Substitutions in a nanobody against a MarR-type protein

The target is an HTH marR-type domain-containing protein.

Target sequence: MILNRVSAALARSGRIADTAIREALAARGLKPGHAHVLSLLAERGRLSQRALLEELGVDPSVLVTLLNVLEDRGLVTRRRDPRDRRRHIVEISADGVALVAEVDEAVLAVEKELFADLDQEEVRTLRALLDRIAAADARACTE

Starting nanobody, numbered sequentially along its chain: DVQLVESGGGLVQPGGSLRLSCAASESILSSYLMAWYRQGPGEQRELVAVIFSDGFQVYADSVKGRFTISRDNAKNMVYLLMSNLRPEDTAVYYCNRLLRGPWGQGTQVTVSS

Predicted complex (target, then binder):
Amino acid sequence: MILNRVSAALARSGRIADTAIREALAARGLKPGHAHVLSLLAERGRLSQRALLEELGVDPSVLVTLLNVLEDRGLVTRRRDPRDRRRHIVEISADGVALVAEVDEAVLAVEKELFADLDQEEVRTLRALLDRIAAADARACTE
Amino acid sequence: DVQLVESGGGLVQPGGSLRLSCAASESILSSYLMAWYRQGPGEQRELVAVIFSDGFQVYADSVKGRFTISRDNAKNMVYLLMSNLRPEDTAVYYCNRLLRGPWGQGTQVTVSS
Repeated sequence: MILNRVSAALARSGRIADTAIREALAARGLKPGHAHVLSLLAERGRLSQRALLEELGVDPSVLVTLLNVLEDRGLVTRRRDPRDRRRHIVEISADGVALVAEVDEAVLAVEKELFADLDQEEVRTLRALLDRIAAADARACTE
Repeated sequence: DVQLVESGGGLVQPGGSLRLSCAASESILSSYLMAWYRQGPGEQRELVAVIFSDGFQVYADSVKGRFTISRDNAKNMVYLLMSNLRPEDTAVYYCNRLLRGPWGQGTQVTVSS
């Protein structure tokens, strides 16, 4: 039966997780694209716009739109690199870091509930299996 | 897991200075950032300062120009130098290698008029 296949179970579980994560983001006024930009910046503090484009894999106009929203909210700032005037650097603000921390705590809370019936080893194994599936998908993106 | 132990708090008069310390049980060189938070009586925990691995620092507006975050990777230490302290800086101060728990016990800073 199609509904009993592992791929169908994965899709159902994925929709549950995605819905809960999107709700946590929306409660903080964020869309997934905003959260992705902030998360990358929270790791490094600052990144060039070119590096952000490479990580996100989006059109430059999409990145500009995301950055406009984030900057208007005081979560990031954009500045020119004084050594290379054509290069723009995006820096996270303290408010941006704080918001990423709130979102991370909210996502952790979602995961704690979602995985409540799994022990630590099962969660670790699940993550490893999902990473292997994601790696295989890189070939399929040319379809 | 890295254990983080805060120290250096105390009672100080307005305008005074304190240096908080955060000792890590393991190397903090692999951390993307180290941060100080604080939680005042009946308030939510708030971010105070962040230092990134490349030395980039960001501060909450309420402490800019008064607080300085630093790190000593050789000693596995993070510091918060607080100067020109105000009564509203009264809080328990926490450090964290990532912007989430587990949290240590913190160190109490009390600024009394």

All structures and binding effects described here are computed predictions, and none has been measured.

Could you say whether changing the binder's Phe52 to Tyr and Phe56 to Arg is favourable for binding? No, it is predicted to be very unfavourable. In the starting design, these CDR2 rings cover neighbouring patches of the target: Phe52 lies against Ala42 through Gly45 and Ile92, and Phe56 against Gly45, Arg46 and Glu91. The variant cannot be placed reliably on the target, and neither substitution can be blamed alone. The starting design remains the current lead.

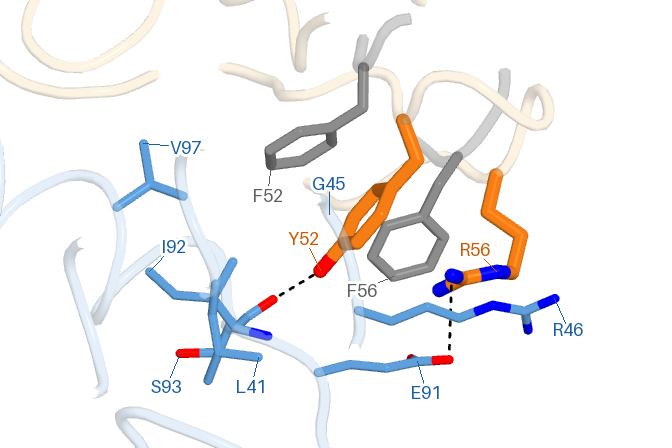
Phe52 to Tyr and Phe56 to Arg near target Gly45, Arg46 and Ile92, with old side chains gray, new ones orange and target residues blue. Only one of the repeated predictions is pictured each time, with dashes for its possible hydrogen bonds; a bond that most other predictions lack is treated as absent in the text.

Does the variant with Phe52 to Met and Leu99 to Pro hold the target more tightly? Seemingly not; its predicted grip loosens greatly. It gives up both the ring at 52 and the CDR3 leucine that rests on target Ala101, and no dependable binding arrangement emerges. Proline might also reshape the loop.

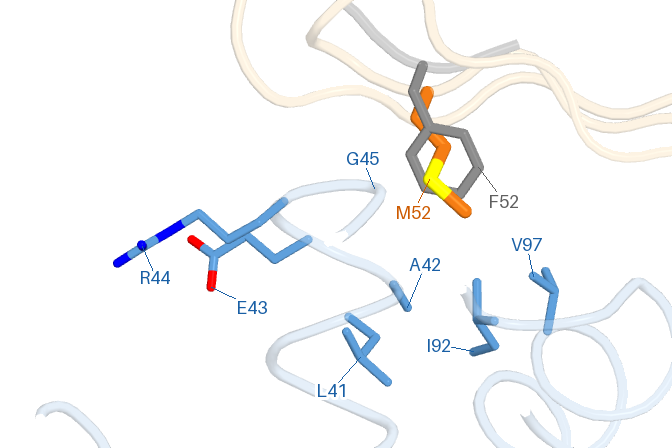
Phe52 to Met near target Ala42, Gly45 and Ile92.

If Phe56 were changed to Ser, would you expect a stronger or weaker binder? Much weaker, by prediction. The modelled complex becomes uncertain, probably because small, polar serine cannot replace the broad face that phenylalanine lays over target Gly45, Arg46 and Glu91. Even charged residues offer carbon-rich stretches for a ring to lean on.

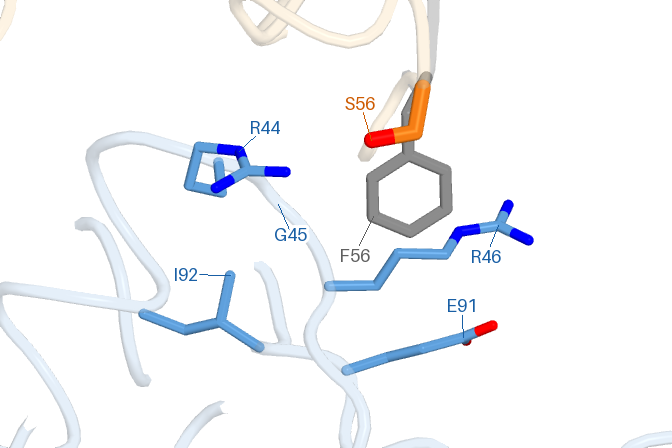
Phe56 to Ser near target Gly45, Arg46 and Glu91.

Good or bad for binding: Phe52 to Met alone? Very bad, the prediction says. No convincing fit is found even with the binder's Leu99 intact. Methionine is hydrophobic but flexible, which suggests that the site where the target's helix ends, beside Gly45, needs a flat, rigid partner.

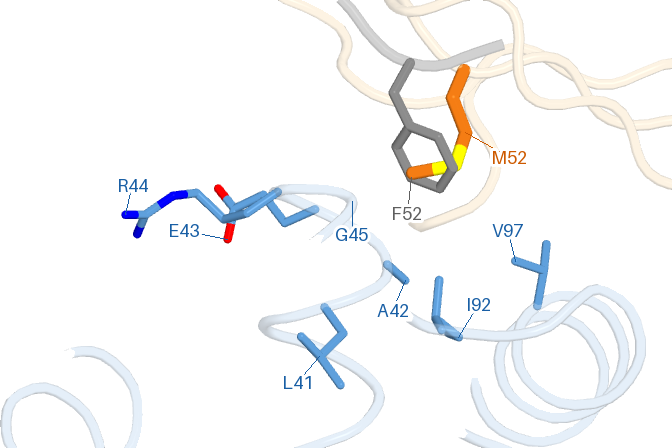
Phe52 to Met beside target Ala42 through Gly45.

Does Phe52 to Trp, together with Gln57 to Thr, help or hurt? It helps predicted binding. Tryptophan covers much the same patch as phenylalanine, reaches target Val97 and adds hydrogen bonding to the target backbone at Ala42 and Glu43. Its larger ring system carries an NH donor, which plausibly suits the free carbonyls at a helix end. Binder residue 57 makes no lasting contact before or after. Both substitutions pass into the current lead.

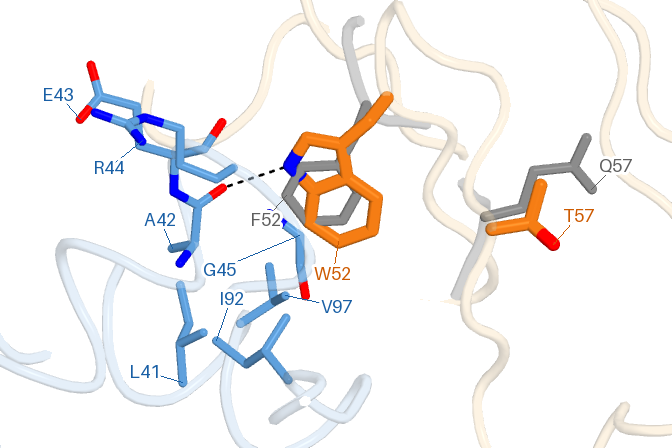
Phe52 to Trp and Gln57 to Thr, with target Ala42, Glu43, Ile92 and Val97.

Is it true that Val58 to Pro with Leu99 to Phe would leave binding unaffected? No, binding is expected to drop. The binder's Val58 lies against target Ser93 and Ala94, whereas proline keeps only Ser93. Phe99 retains leucine's contact with target Ala101 and adds Ala42 and Val100. The loss at 58 may outweigh that wider reach, though the effects cannot be separated.

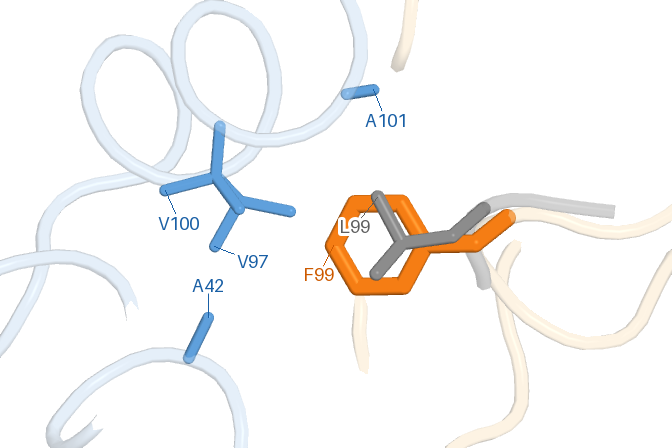
Leu99 to Phe near target Ala42, Val100 and Ala101.

Would you say that returning Trp52 to Phe is a favourable change? No, it is computed to be unfavourable. The smaller ring still sits at the target's helix end, but loses the backbone hydrogen bonding and the reach to Val97. Because the binder keeps Thr57, this comparison isolates the value of tryptophan.

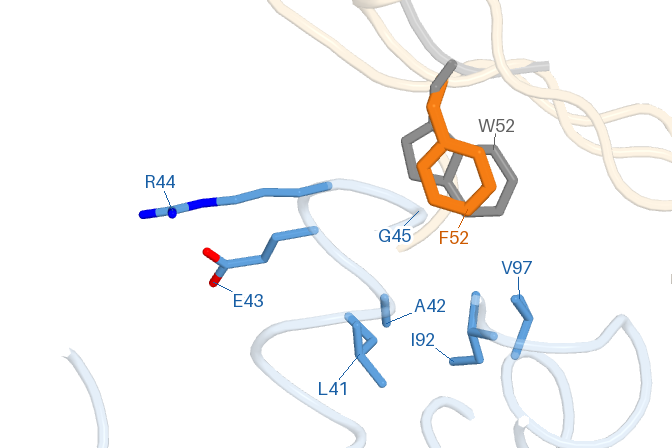
Trp52 to Phe near target Ala42, Glu43 and Val97.

Does the Leu29 to Ile variant hold on more tightly? Seemingly not; its modelled grip stays similar. Neither side chain at this CDR1 position engages the target consistently, so the change of shape probably matters little. The current lead keeps Leu29.

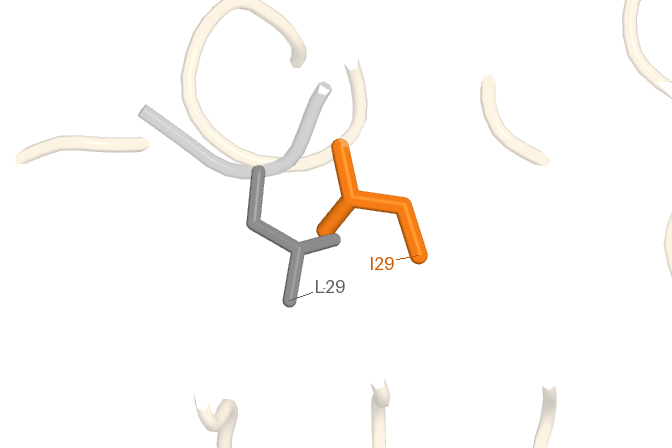
Leu29 to Ile, with no target residue close enough to draw.

With Trp52 to Tyr and Leu99 to Phe, would you call the result a stronger or weaker binder? Weaker, as predicted here. Tyrosine still hydrogen bonds to the backbone of target Ala42, but loses the bond to Glu43 and the contacts with Ile92 and Val97. Phe99 spreads beyond target Ala101 to Ala42, Val97 and Val100. Reduced coverage at 52 is a plausible cause, although Phe99 may contribute.

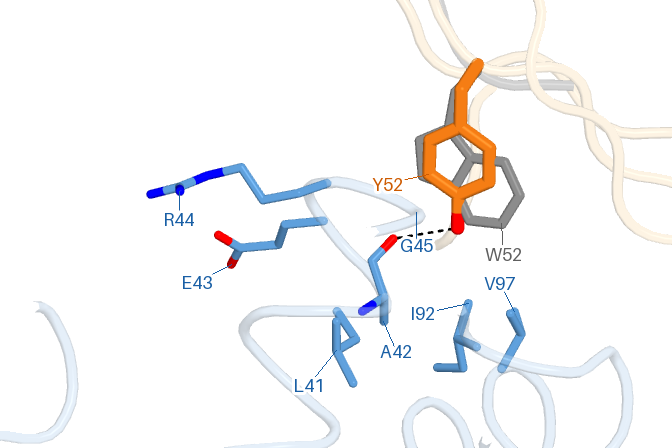
Trp52 to Tyr near target Ala42, Ile92 and Val97.

Is Val58 to Leu good or bad for binding? Bad, with a large predicted loss. This CDR2 residue's contacts shift from target Ser93 and Ala94 to Ile92 and Ser93. As with proline, the contact with Ala94 at the start of a target helix disappears. Compact valine apparently fits where the longer leucine does not.

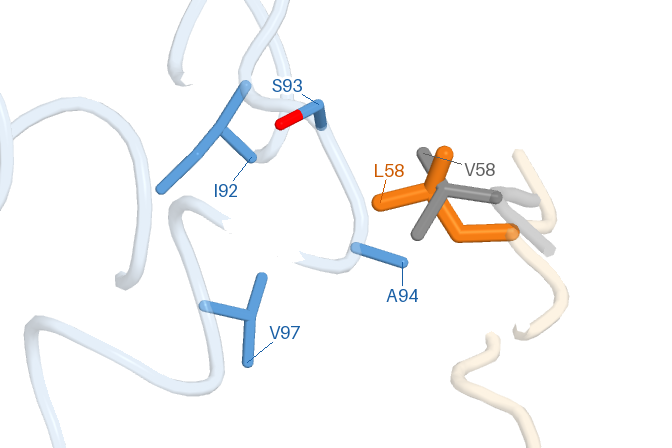
Val58 to Leu near target Ile92, Ser93 and Ala94.

Do Trp52 to Glu and Tyr59 to Trp help or hurt? They hurt predicted binding severely, leaving the binder without a trustworthy position on the target. Its Tyr59 only grazes target Ala94, while its Trp52 is central to the interface. Glutamate is therefore the likelier cause, since it removes the ring and brings negative charge toward backbone carbonyls, but neither substitution is tested alone.

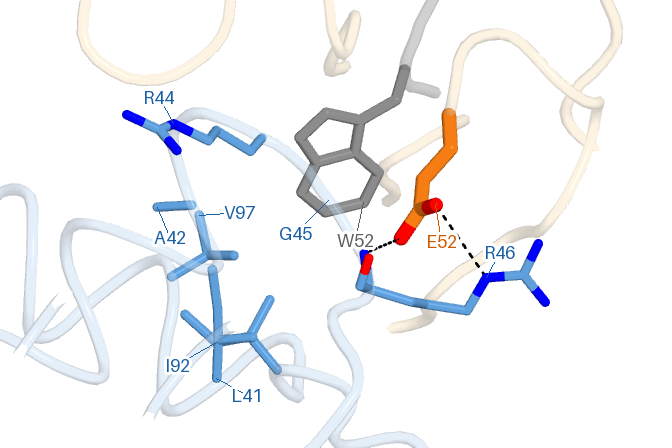
Trp52 to Glu near target Ala42, Gly45 and Ile92.

Would Val50 to Leu with Val58 to Ser leave binding unaffected? No, computed binding falls sharply. In the current lead, Val50 brushes target Val97 and Val58 rests against target Ser93 and Ala94. The variant yields no reliable complex. Crowding at 50, lost hydrophobic contact at 58, or both could be responsible.

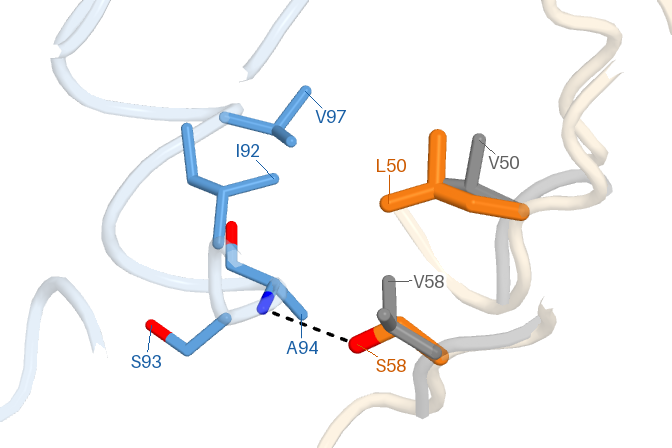
Val50 to Leu and Val58 to Ser near target Ser93, Ala94 and Val97.

Could you say whether Leu33 to Asn is favourable for binding? Yes, it is predicted to be favourable. Leucine at this CDR1 position makes only glancing contact with target Ala42 and Glu43, whereas asparagine hydrogen bonds to the Glu43 backbone. A small amide seems to suit this polar helix end better than a loosely fitted hydrocarbon. Asn33 joins Trp52 and Thr57 in the current lead.

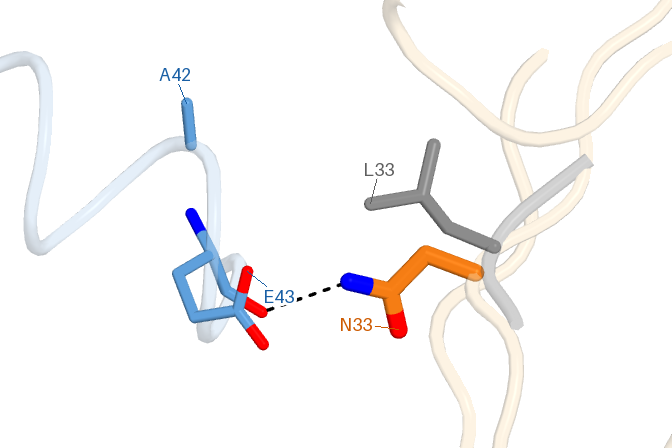
Leu33 to Asn near target Ala42 and Glu43.

Does the variant with Asp54 to Leu and Phe56 to Leu grip more tightly? Seemingly not; its predicted hold is far looser. The binder's Asp54 forms a salt bridge with target Arg46, and its Phe56 lies against that same arginine. Leucines supply neither the charge nor the flat face, which may explain why no clear binding arrangement remains.

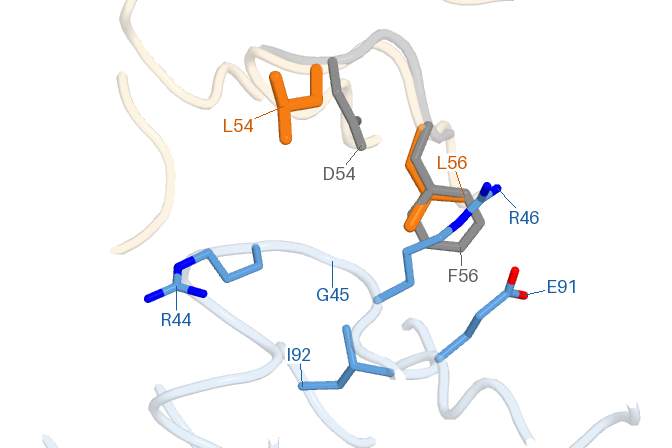
Asp54 to Leu and Phe56 to Leu near target Gly45, Arg46 and Glu91.

If Asn33 were changed to Ala and Phe56 to Val, would the binder be stronger or weaker? Far weaker in the prediction, and its placement is uncertain. Alanine's side chain cannot hydrogen bond to target Glu43, and valine is probably too short to span target Gly45, Arg46 and Glu91. The result echoes serine at 56, though here either substitution could contribute.

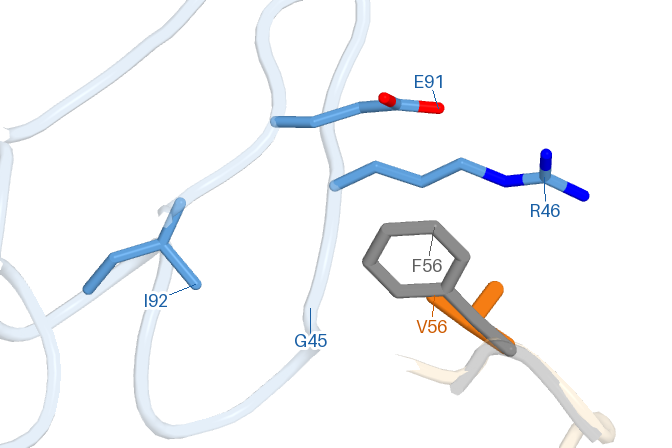
Phe56 to Val near target Gly45, Arg46 and Glu91.

Good or bad for binding: Gly55 to Asp? Neither, by prediction. Although it lies between the binder's Asp54 and Phe56, residue 55 has no persistent target contact as glycine or aspartate. The added charge apparently finds no partner, and the current lead keeps glycine.

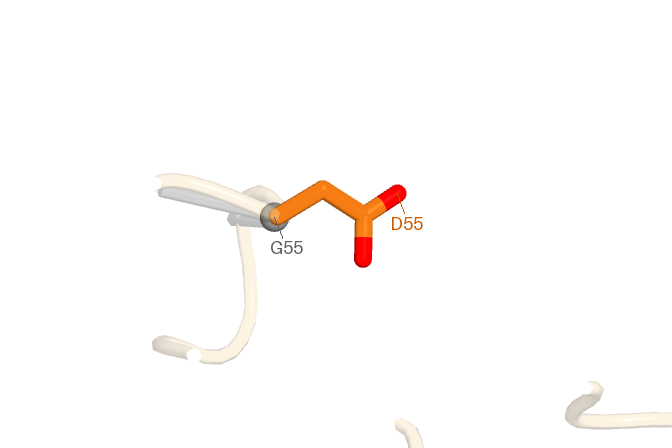
Gly55 to Asp, with no target residue near enough to show.

Does Trp52 to Tyr with Phe56 to His help or hurt? It hurts modelled binding. Tyrosine preserves tryptophan's hydrogen bond to target Ala42 and touches Glu43, but lets go of Ile92 and Val97. Histidine stays against target Gly45 and Arg46 but loses Glu91. These smaller rings seem enough to position the binder while covering less of the target.

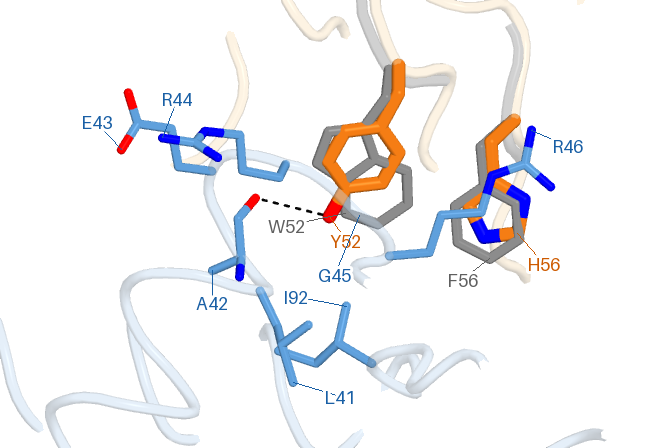
Trp52 to Tyr and Phe56 to His near target Ala42, Gly45, Arg46 and Ile92.

Is it true that Tyr59 to Glu would leave binding unaffected? Yes, predicted binding is essentially unchanged. Both side chains merely skim target Ala94, which may be why such different chemistry is tolerated. The current lead keeps Tyr59.

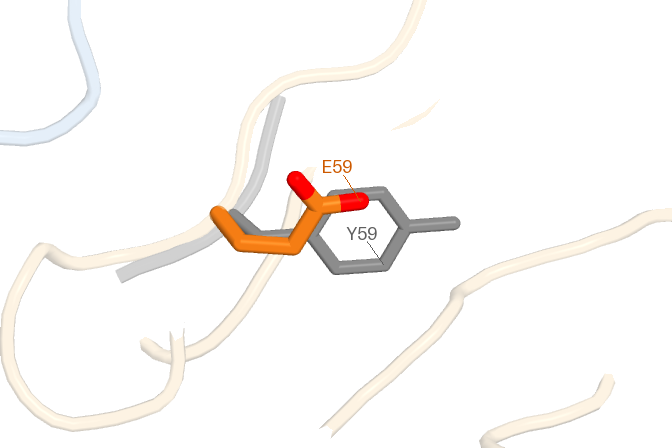
Tyr59 to Glu, with no target residue close enough to draw.

The best design overall carries Leu33 to Asn, Phe52 to Trp and Gln57 to Thr. It is predicted to bind far better than the start, with moderate confidence in its modelled interface.

Final sequence: DVQLVESGGGLVQPGGSLRLSCAASESILSSYNMAWYRQGPGEQRELVAVIWSDGFTVYADSVKGRFTISRDNAKNMVYLLMSNLRPEDTAVYYCNRLLRGPWGQGTQVTVSS

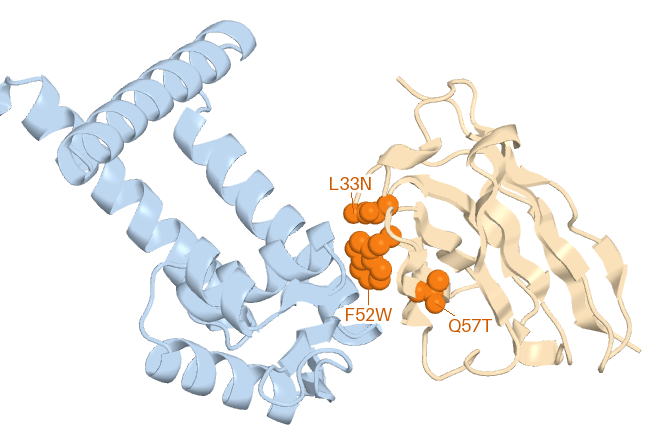
The whole final complex, with the target pale blue, the binder pale orange and side chains that differ from the start as orange spheres.

For this target, the predictions favour a binder that covers the helix end at Ala42 through Gly45 and offers hydrogen bonds to its backbone. Tryptophan does this best among the residues tried at binder position 52, supported by asparagine at 33. Beside them, the favoured arrangement keeps phenylalanine at 56 and aspartate at 54 against target Arg46, although the aspartate is never tested alone. Along the target helix from Ala94 to Ala101, it keeps compact valine at binder position 58, with hydrophobic contacts from the binder's Leu47, Leu98 and Leu99.

The predictions argue against non-aromatic side chains or smaller rings at 52 and 56, and against a longer side chain at 58. Proline or serine at 58 and proline or phenylalanine at 99 also warrant caution, though they appear only in paired substitutions. The single substitutions tried at binder positions 29, 55 and 59, which have little or no contact with the target, offer no predicted gain.